# Fitting a Nanobody to a Helical Face of a DNA Alkylation Repair Protein

The surface covered by the binder is built from helices of the target, a DNA alkylation repair protein from Bacteroidota. Greasy and aromatic side chains lie there beside acidic and basic ones, so a binder can use both oily packing and charge pairing. The binder is a nanobody, which reaches this surface with its three variable loops, CDR1, CDR2 and CDR3. All structures here are models, and every effect on binding is a computed estimate that no experiment has tested.

Target sequence: MNTAELLYQSIQSLASPTELAWIVDKIKTDSKGLSLAFVMTPRQVSKTRVGNIPSWNWQNSTLDQLVRVYLLIQLAEKEDGKSRIETLFDTAEMNELVALYRALPVLPTPEIWLHRATDAVRSNMGPVFDAIAFGNPYPFQYFSELAWNQLVLKCIFNDKPIHLIEGLDERANQALANTLADFAHERWAAGRRVPSQVWRLIRNFQTDTKEQDLKRLAESADPNDQKAAELVLQNSPLEAWKVLEKEETAY

Starting nanobody sequence: QVQLVESGGGLVQAGGSLRLSCAASESLDLFFLIGWFRQAPGPEREFVATIISFNDATYYRNSVKGRFTISRDNAKNTVYLQMNNMKPEDTAVYYCAAQEFGFRLRPELVDYWGQGTQVTVSS

The two are predicted to dock like this:
Amino acid sequence: MNTAELLYQSIQSLASPTELAWIVDKIKTDSKGLSLAFVMTPRQVSKTRVGNIPSWNWQNSTLDQLVRVYLLIQLAEKEDGKSRIETLFDTAEMNELVALYRALPVLPTPEIWLHRATDAVRSNMGPVFDAIAFGNPYPFQYFSELAWNQLVLKCIFNDKPIHLIEGLDERANQALANTLADFAHERWAAGRRVPSQVWRLIRNFQTDTKEQDLKRLAESADPNDQKAAELVLQNSPLEAWKVLEKEETAY
Amino acid sequence: QVQLVESGGGLVQAGGSLRLSCAASESLDLFFLIGWFRQAPGPEREFVATIISFNDATYYRNSVKGRFTISRDNAKNTVYLQMNNMKPEDTAVYYCAAQEFGFRLRPELVDYWGQGTQVTVSS
């Protein structure tokens, strides 16, 4: 069953008869009608919370957000769908941008939206940044190493929960590890702790100061620092790092 | 491509103040790090100050802490270096630098350099 069918089944199960009738009516319209329906969705569809949907790991989804993603899939199938979606990006307010960025991995030809996805990383609107960063396979699948490292580093600077980034461990790399070592030293020079998940990203790479850094963590009074050092030094399996995820706040 | 244009250099007496500007041709949010290096007579550019573009955290060379302040104006795509209580040792060509990735401004990692502006502090 494809993503559009899974979304539609979830919408059917959660939408009221009035909401479902509206949705069914709008998916029959042309690209202009679909574009308007996308904008109007919060006026017609409730914010009922959505549980887990297979292949959909965006946390805290609401029904109106799912309907917006569903409408974008329908719109993208129209001959002028790309042009219409470009216009939606250009005119979108914050919540519309969130839906657009959540939809990227499930649109046809997802790679054509890369410039838009990197715009989301540069956004100062927290919910827009979160929409591309967390539970979203698009950065894992399509970002360059530079764009990936910018996303991860910005999450770390803003104290965001990097364990929620899709593909976090698979895309760890030497350039990111080197930069995170620099980050750690600047945090320590300022008298601050380094978030424990930073060491998860360094664990498989050699840096100039790794042995000194791990010794410092092991000798720290903070039990999370001690645990991070232990996990690195013992080459612990990825599942063991879950004990440190409670240190980070929800996004 | 991205261009960085410095202005505000010149001659100032010791103890005086000067404000440098660096106008970027693109949004400052394209860069994780933007800031200043300087080069006195001699082979190397030395780090002066940096600002992290998305949270405004600032870092300074120890010899300028408390005298120099880096700031920015995103609406104008401009970074400023306010230099107070200047000393003859501050005499140098000052270069704006932007770096798309990383945590420290390092000359070998800088992606874009300005043309430089001369600052001379007379005794």

Residues are numbered sequentially along each chain. In the starting model, the binder's CDR3 does much of the work. Its Phe101 lies among the target's Leu146, Asn149, Gln150, Leu153, Leu176 and Thr179, while its Phe103 packs against the target's Phe157, Asp182, Phe183 and Glu186. The binder's Arg104 and Arg106 form salt bridges with the target's Glu186 and Asp182 respectively, and the backbone of its Glu100 hydrogen-bonds to the target's Gln150. From CDR1, Leu30 meets the target's Arg122 and Phe32 meets Gln150, Leu153 and Lys154. From CDR2, Ile52 and Phe54 both reach the target's Phe157, and Phe54 also touches Lys154 and Asn158.

Each trial changes the best design so far, called the parent.

## Trial 1: p.Phe103Pro

Q: Is binding lost with p.Phe103Pro, a mutation in CDR3?

A: Yes, binding is predicted to decline, and the parent stays. The old Phe103 packs against the target's Phe157, Asp182, Phe183 and Glu186. The model cannot place Pro103 reliably. Proline is smaller and has no aromatic ring, which probably leaves this mixed oily and acidic site poorly filled.

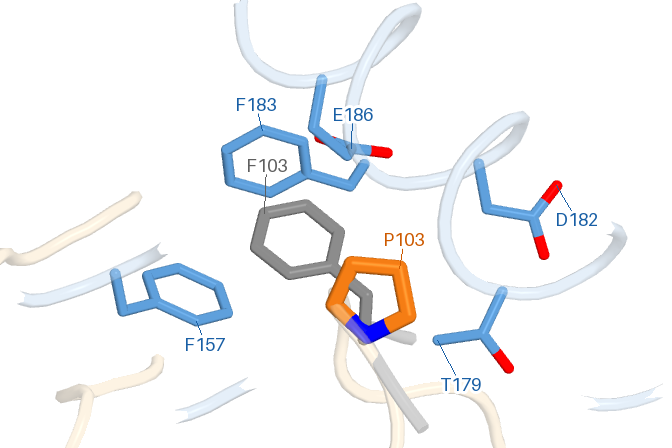
Close-up of p.Phe103Pro, with the old side chain gray, the new one orange and the target's Phe157, Thr179, Asp182, Phe183 and Glu186 blue. Only one of the repeated predictions is pictured each time, with dashes for its possible hydrogen bonds; some don't hold up in repeat predictions, and the text doesn't count them.

## Trial 2: p.Glu100Asn + p.Phe103Lys

Q: Does p.Glu100Asn + p.Phe103Lys, a double mutation in CDR3, do anything to binding at all?

A: Yes, it is predicted to weaken it, so neither mutation is kept. In the parent, the backbone of Glu100 hydrogen-bonds to the target's Gln150, and Phe103 packs beside the target's Phe157 and Phe183. Neither replacement settles into a trustworthy position. Lysine could suit the nearby acids, but it lacks an aromatic ring, a likely cost here. The pair cannot show how much each mutation contributes.

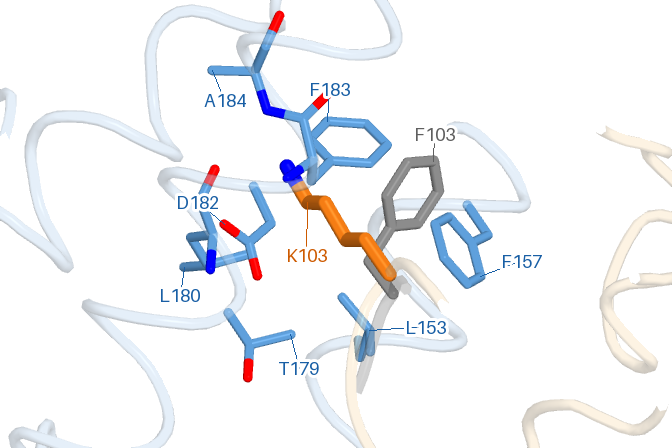
Close-up of p.Phe103Lys laid onto the earlier design's pose, with the target's Leu153, Phe157, Thr179, Leu180, Asp182, Phe183 and Ala184.

## Trial 3: p.Arg106Trp

Q: Does the p.Arg106Trp variant, altered in CDR3, outperform the parent at binding?

A: No, it is predicted to underperform, and Arg106 remains. That arginine forms a salt bridge with the target's Asp182. The placement of Trp106 is uncertain, but tryptophan carries no charge and cannot replace the salt bridge, which probably accounts for some of the decline.

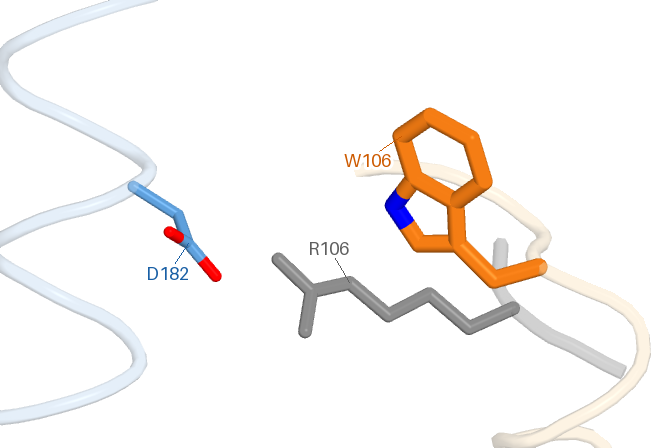
Close-up of p.Arg106Trp beside the target's Asp182.

## Trial 4: p.Phe103Tyr

Q: What's the effect of p.Phe103Tyr, in CDR3, on binding to the target?

A: Neutral, by prediction; the parent is retained. Tyr103 still packs against the target's Phe157, Phe183 and Glu186, though the parent's packing against Asp182 is gone. Tyrosine keeps the aromatic ring and adds a polar group, so the shared ring may explain why this swap is tolerated.

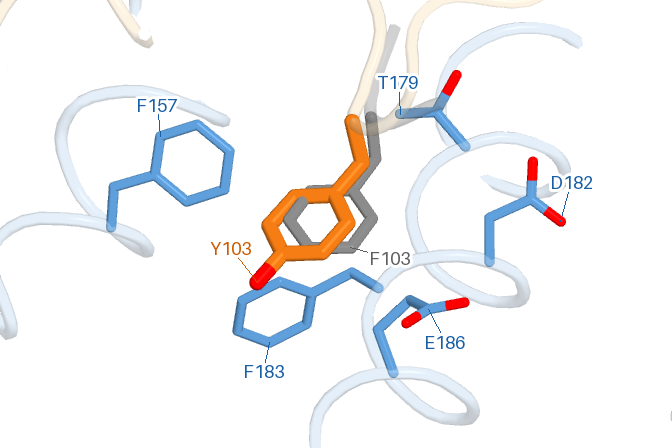
Close-up of p.Phe103Tyr with the target's Phe157, Thr179, Asp182, Phe183 and Glu186.

## Trial 5: p.Gly102Tyr

Q: Is binding lost with p.Gly102Tyr, a CDR3 mutation between two phenylalanines?

A: Yes, a decline is predicted, and Gly102 stays in the parent. Glycine makes only slight contact with the target's Leu153 and Thr179. Tyr102 has no dependable modeled position. A large side chain may be hard to accommodate between Phe101 and Phe103, although the contacts do not demonstrate a clash.

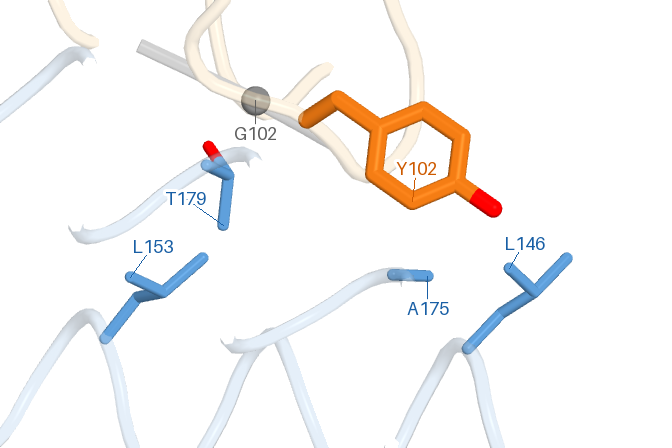
Close-up of p.Gly102Tyr with the target's Leu146, Leu153, Ala175 and Thr179.

## Trial 6: p.Ile52Tyr

Q: Does p.Ile52Tyr, in CDR2, do anything to binding at all?

A: Not really; it is predicted to be neutral, and the parent keeps Ile52. The isoleucine packs against the target's Phe157, whereas the position of Tyr52 is unclear. Both side chains can offer nonpolar surface, which may be why the exchange costs little.

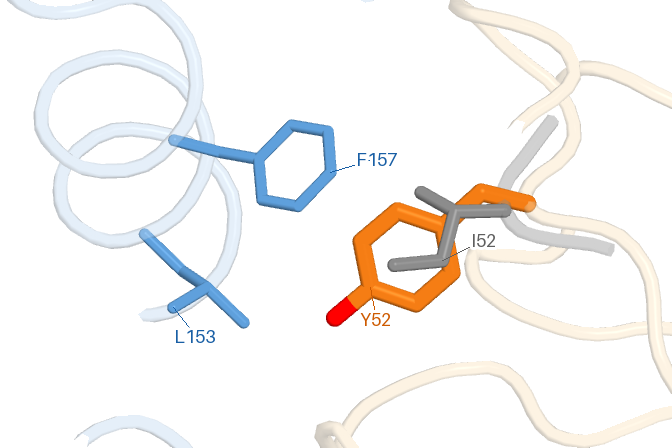
Close-up of p.Ile52Tyr with the target's Leu153 and Phe157.

## Trial 7: p.Asn55Ile + p.Glu100Leu

Q: Does the p.Asn55Ile + p.Glu100Leu variant, altered in CDR2 and CDR3, outperform the parent at binding?

A: Yes, it is predicted to outperform it, and both mutations carry forward in a new parent. Asn55 only grazes the target's Phe157 and Asn158, while Ile55 packs against Phe157. Leu100 gains packing against the target's Leu146, and its backbone keeps the hydrogen bond to Gln150. Elsewhere, the binder's Phe32 loses packing with Lys154 and its Ile52 loses packing with Phe157. Added oily contact plausibly outweighs those losses, but the pair does not reveal which mutation matters more.

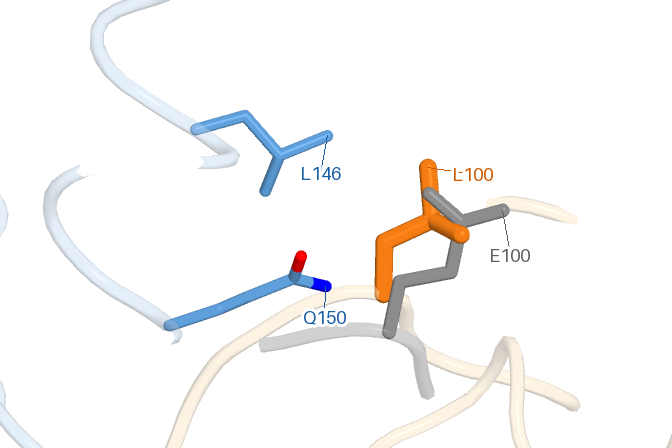
Close-up of p.Glu100Leu with the target's Leu146 and Gln150.

## Trial 8: p.Leu30Glu

Q: What's the effect of p.Leu30Glu, in CDR1, on binding to the target?

A: Neutral, as modeled, so the parent remains unchanged. In this parent, Leu30 lies only lightly against the target's Gln150. Glu30 instead packs against the target's Arg122 and forms a salt bridge with it. Opposite charges explain the new pairing, but the contacts do not show why it brings no predicted gain.

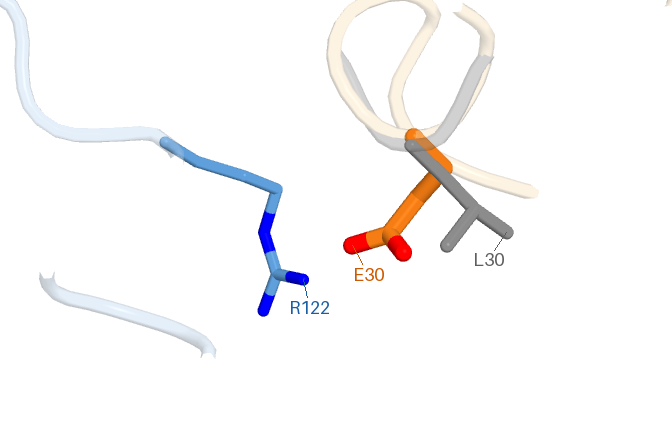
Close-up of p.Leu30Glu with the target's Arg122.

## Trial 9: p.Phe101Thr

Q: Is binding lost with p.Phe101Thr, in CDR3?

A: Yes, a large decline is predicted, and Phe101 stays. The phenylalanine packs among the target's Leu146, Asn149, Gln150, Leu153 and Thr179. Thr101 cannot be positioned with confidence. Threonine is smaller and more polar, so it probably cannot supply the same broad oily contact.

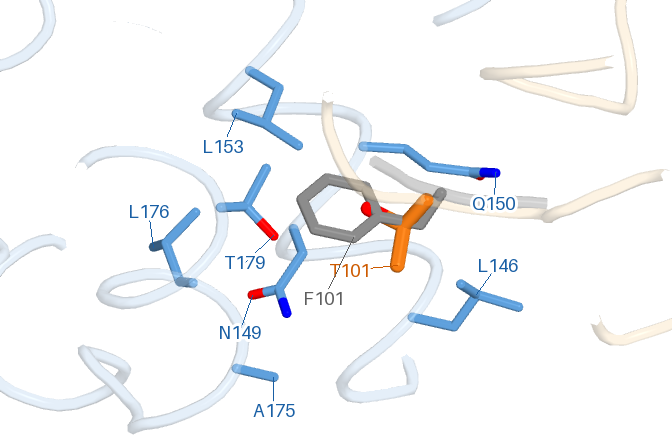
Close-up of p.Phe101Thr with the target's Leu146, Asn149, Gln150, Leu153, Ala175, Leu176 and Thr179.

## Trial 10: p.Gly102Ser

Q: Does p.Gly102Ser, a small change in CDR3, do anything to binding at all?

A: Yes, it is predicted to weaken it greatly, and the parent keeps glycine. Gly102 just brushes the target's Leu153 and Thr179, and Ser102 has no clear modeled placement. Even serine is larger than glycine, so space may matter, but those light contacts do not explain so large a drop.

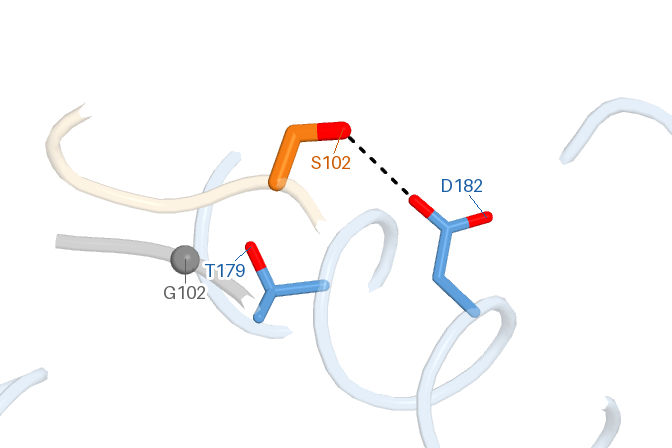
Close-up of p.Gly102Ser with the target's Thr179 and Asp182.

## Trial 11: p.Leu100Val + p.Arg106Asn

Q: Does the p.Leu100Val + p.Arg106Asn variant, altered twice in CDR3, outperform the parent at binding?

A: No, it is predicted to fall far behind, and neither mutation is adopted. Leu100 packs against the target's Leu146 while its backbone bonds to Gln150; Arg106 forms a salt bridge with Asp182. Both new side chains are left without a reliable pose. Asparagine's lack of charge probably contributes, but valine's share cannot be separated.

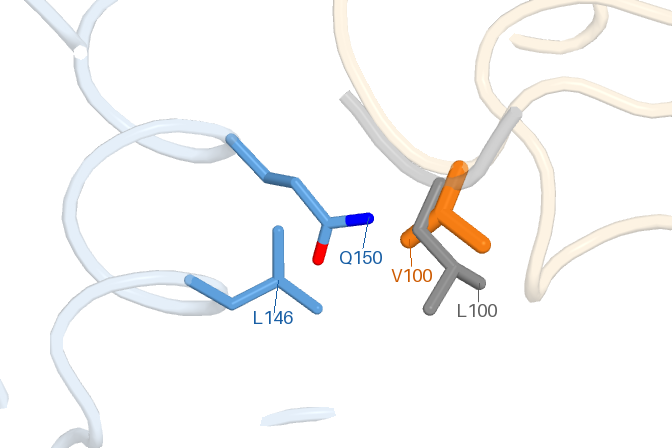
Close-up of p.Leu100Val with the target's Leu146 and Gln150.

## Trial 12: p.Asp29Ile

Q: What's the effect of p.Asp29Ile, in CDR1, on binding to the target?

A: Negative, and strongly so by prediction; Asp29 remains in the parent. It has only a faint contact with the target's Arg122, and the model is unsure where Ile29 goes. Removing a negative charge near a positive one may hurt, yet so light a contact does not account for the size of the loss.

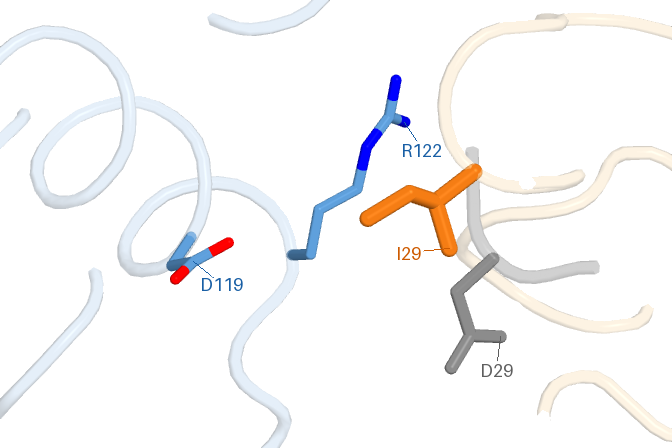
Close-up of p.Asp29Ile with the target's Asp119 and Arg122.

## Trial 13: p.Phe101Thr + p.Arg106Asn

Q: Is binding lost with p.Phe101Thr + p.Arg106Asn, both in CDR3?

A: Yes, the predicted decline is large, and the parent stands. Phe101 packs against the target's Leu146, Asn149, Gln150, Leu153 and Thr179, while Arg106 pairs with Asp182. Neither substitute has a settled pose. The first mutation alone already gives a large predicted loss in Trial 9, probably through lost oily bulk, so this pair cannot reveal what the second adds.

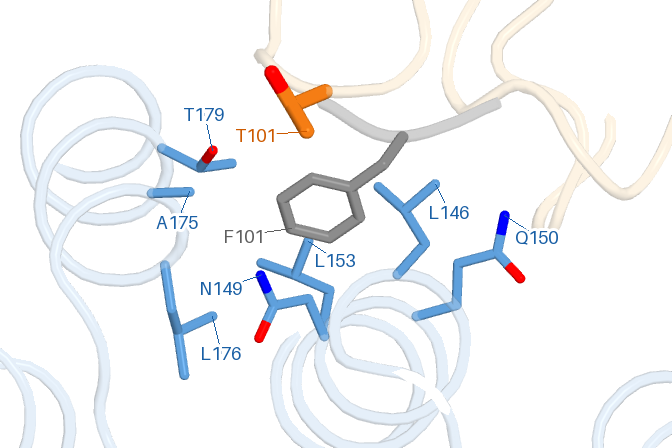
Close-up of p.Phe101Thr with the target's Leu146, Asn149, Gln150, Leu153, Ala175, Leu176 and Thr179.

## Trial 14: p.Arg104Lys

Q: Does p.Arg104Lys, in CDR3, do anything to binding at all?

A: Yes, it is predicted to strengthen it, and Lys104 enters the new parent. Arg104 packs against the target's Asp182 and forms a salt bridge with Glu186. Lys104 keeps both interactions and also packs against Glu186. The retained positive charge suits these acids, and lysine's different shape may fit them better.

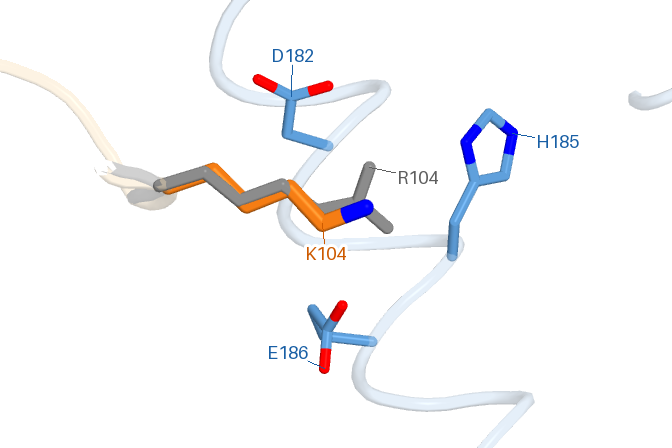
Close-up of p.Arg104Lys with the target's Asp182, His185 and Glu186.

## Trial 15: p.Ile34Met + p.Lys104Arg

Q: Does the p.Ile34Met + p.Lys104Arg variant, altered in CDR1 and CDR3, outperform the parent at binding?

A: No, it is predicted to underperform, so Ile34 and Lys104 stay. Residue 34 has no steady target contact before or after. Arg104 forms salt bridges with both Asp182 and Glu186 of the target, but loses the packing against Glu186. More charge pairing therefore does not ensure a better prediction. The result agrees with Trial 14's preference for lysine, while the effect of Met34 remains unresolved.

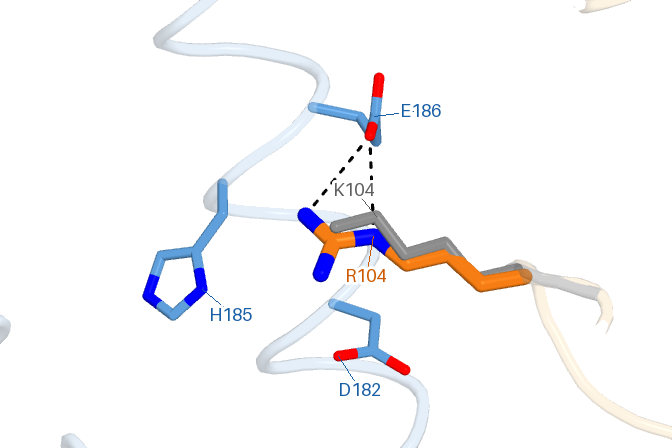
Close-up of p.Lys104Arg with the target's Asp182, His185 and Glu186.

## Trial 16: p.Phe54Asp + p.Gly102Val

Q: What's the effect of p.Phe54Asp + p.Gly102Val, in CDR2 and CDR3, on binding to the target?

A: Negative, with a large predicted loss; the parent keeps both original residues. Phe54 packs against the target's Lys154 and Phe157, while Gly102 lightly meets Leu153 and Thr179. The new side chains have no well-supported positions. Aspartate's charge could suit Lys154 but is a poor substitute for oily contact with Phe157, a plausible part of the loss. The two effects cannot be divided.

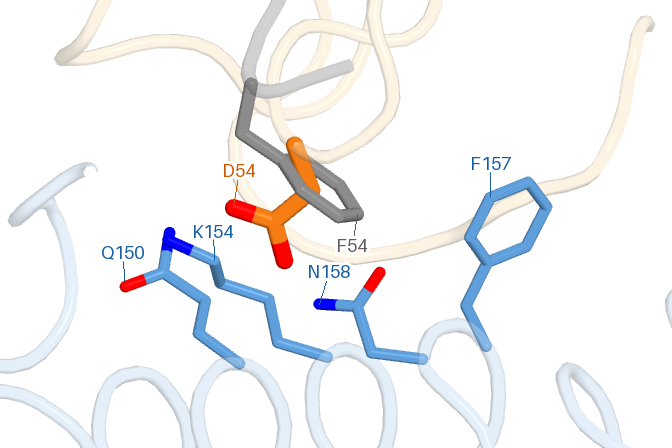
Close-up of p.Phe54Asp laid onto the earlier design's pose, with the target's Gln150, Lys154, Phe157 and Asn158.

## Trial 17: p.Ile52Leu

Q: Is binding lost with p.Ile52Leu, in CDR2?

A: No, it is predicted to be gained, and Leu52 joins the design. Neither Ile52 in this parent nor Leu52 holds a steady contact with the target. Elsewhere, the binder's Phe103 gains packing against the target's Thr179, while Lys104 loses packing against Asp182. An indirect adjustment is possible, but these mixed changes do not clearly explain the improvement.

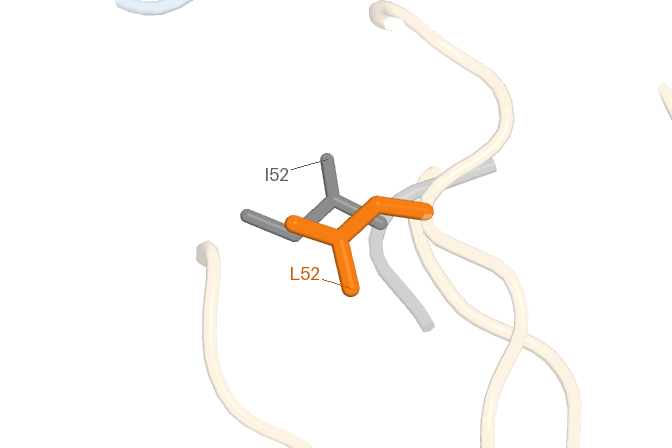
Close-up of p.Ile52Leu, where no target residue is close enough to be drawn.

## The final design

The best design is the product of Trial 17. It combines p.Ile52Leu, p.Asn55Ile, p.Glu100Leu and p.Arg104Lys, and its predicted binding is far better than the start's. Confidence in its modeled interface is moderate.

Final nanobody sequence: QVQLVESGGGLVQAGGSLRLSCAASESLDLFFLIGWFRQAPGPEREFVATILSFIDATYYRNSVKGRFTISRDNAKNTVYLQMNNMKPEDTAVYYCAAQLFGFKLRPELVDYWGQGTQVTVSS

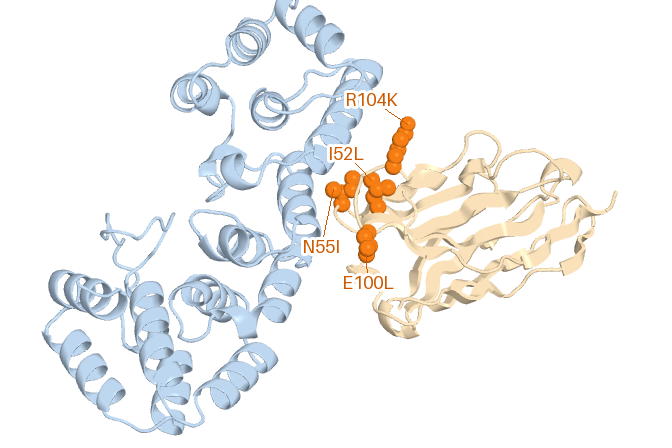
The whole final complex, with the target pale blue, the binder pale orange and the side chains that differ from the start shown as orange spheres.

## What this target wants from a binder

The predictions favor a CDR3 centered on two aromatic residues. Binder position 101 needs a large oily side chain among the target's Leu146, Leu153 and their neighbors; threonine is too small and polar a replacement. Position 103 favors an aromatic ring near Phe157 and Phe183, with phenylalanine and tyrosine predicted to perform alike. Between them, glycine at 102 is best left alone, though the contacts do not fully explain why.

Around that center, charge matters. Position 106 favors arginine opposite the target's Asp182, and position 104 favors lysine near Glu186. Leucine at 100 and isoleucine at 55 offer useful oily contact, but they arrived together, so their separate value is unknown. Phenylalanine at 54 appears worth keeping against Phe157, with the caution that its replacement was tested only alongside a change at 102.

At the edges, position 52 accepts tyrosine and favors leucine for reasons that remain unclear. Position 30 tolerates glutamate without a predicted gain, while aspartate at 29 should be kept. The predictions advise against giving up the oily contacts or the charge opposite Asp182, and against assuming that an added salt bridge will improve binding.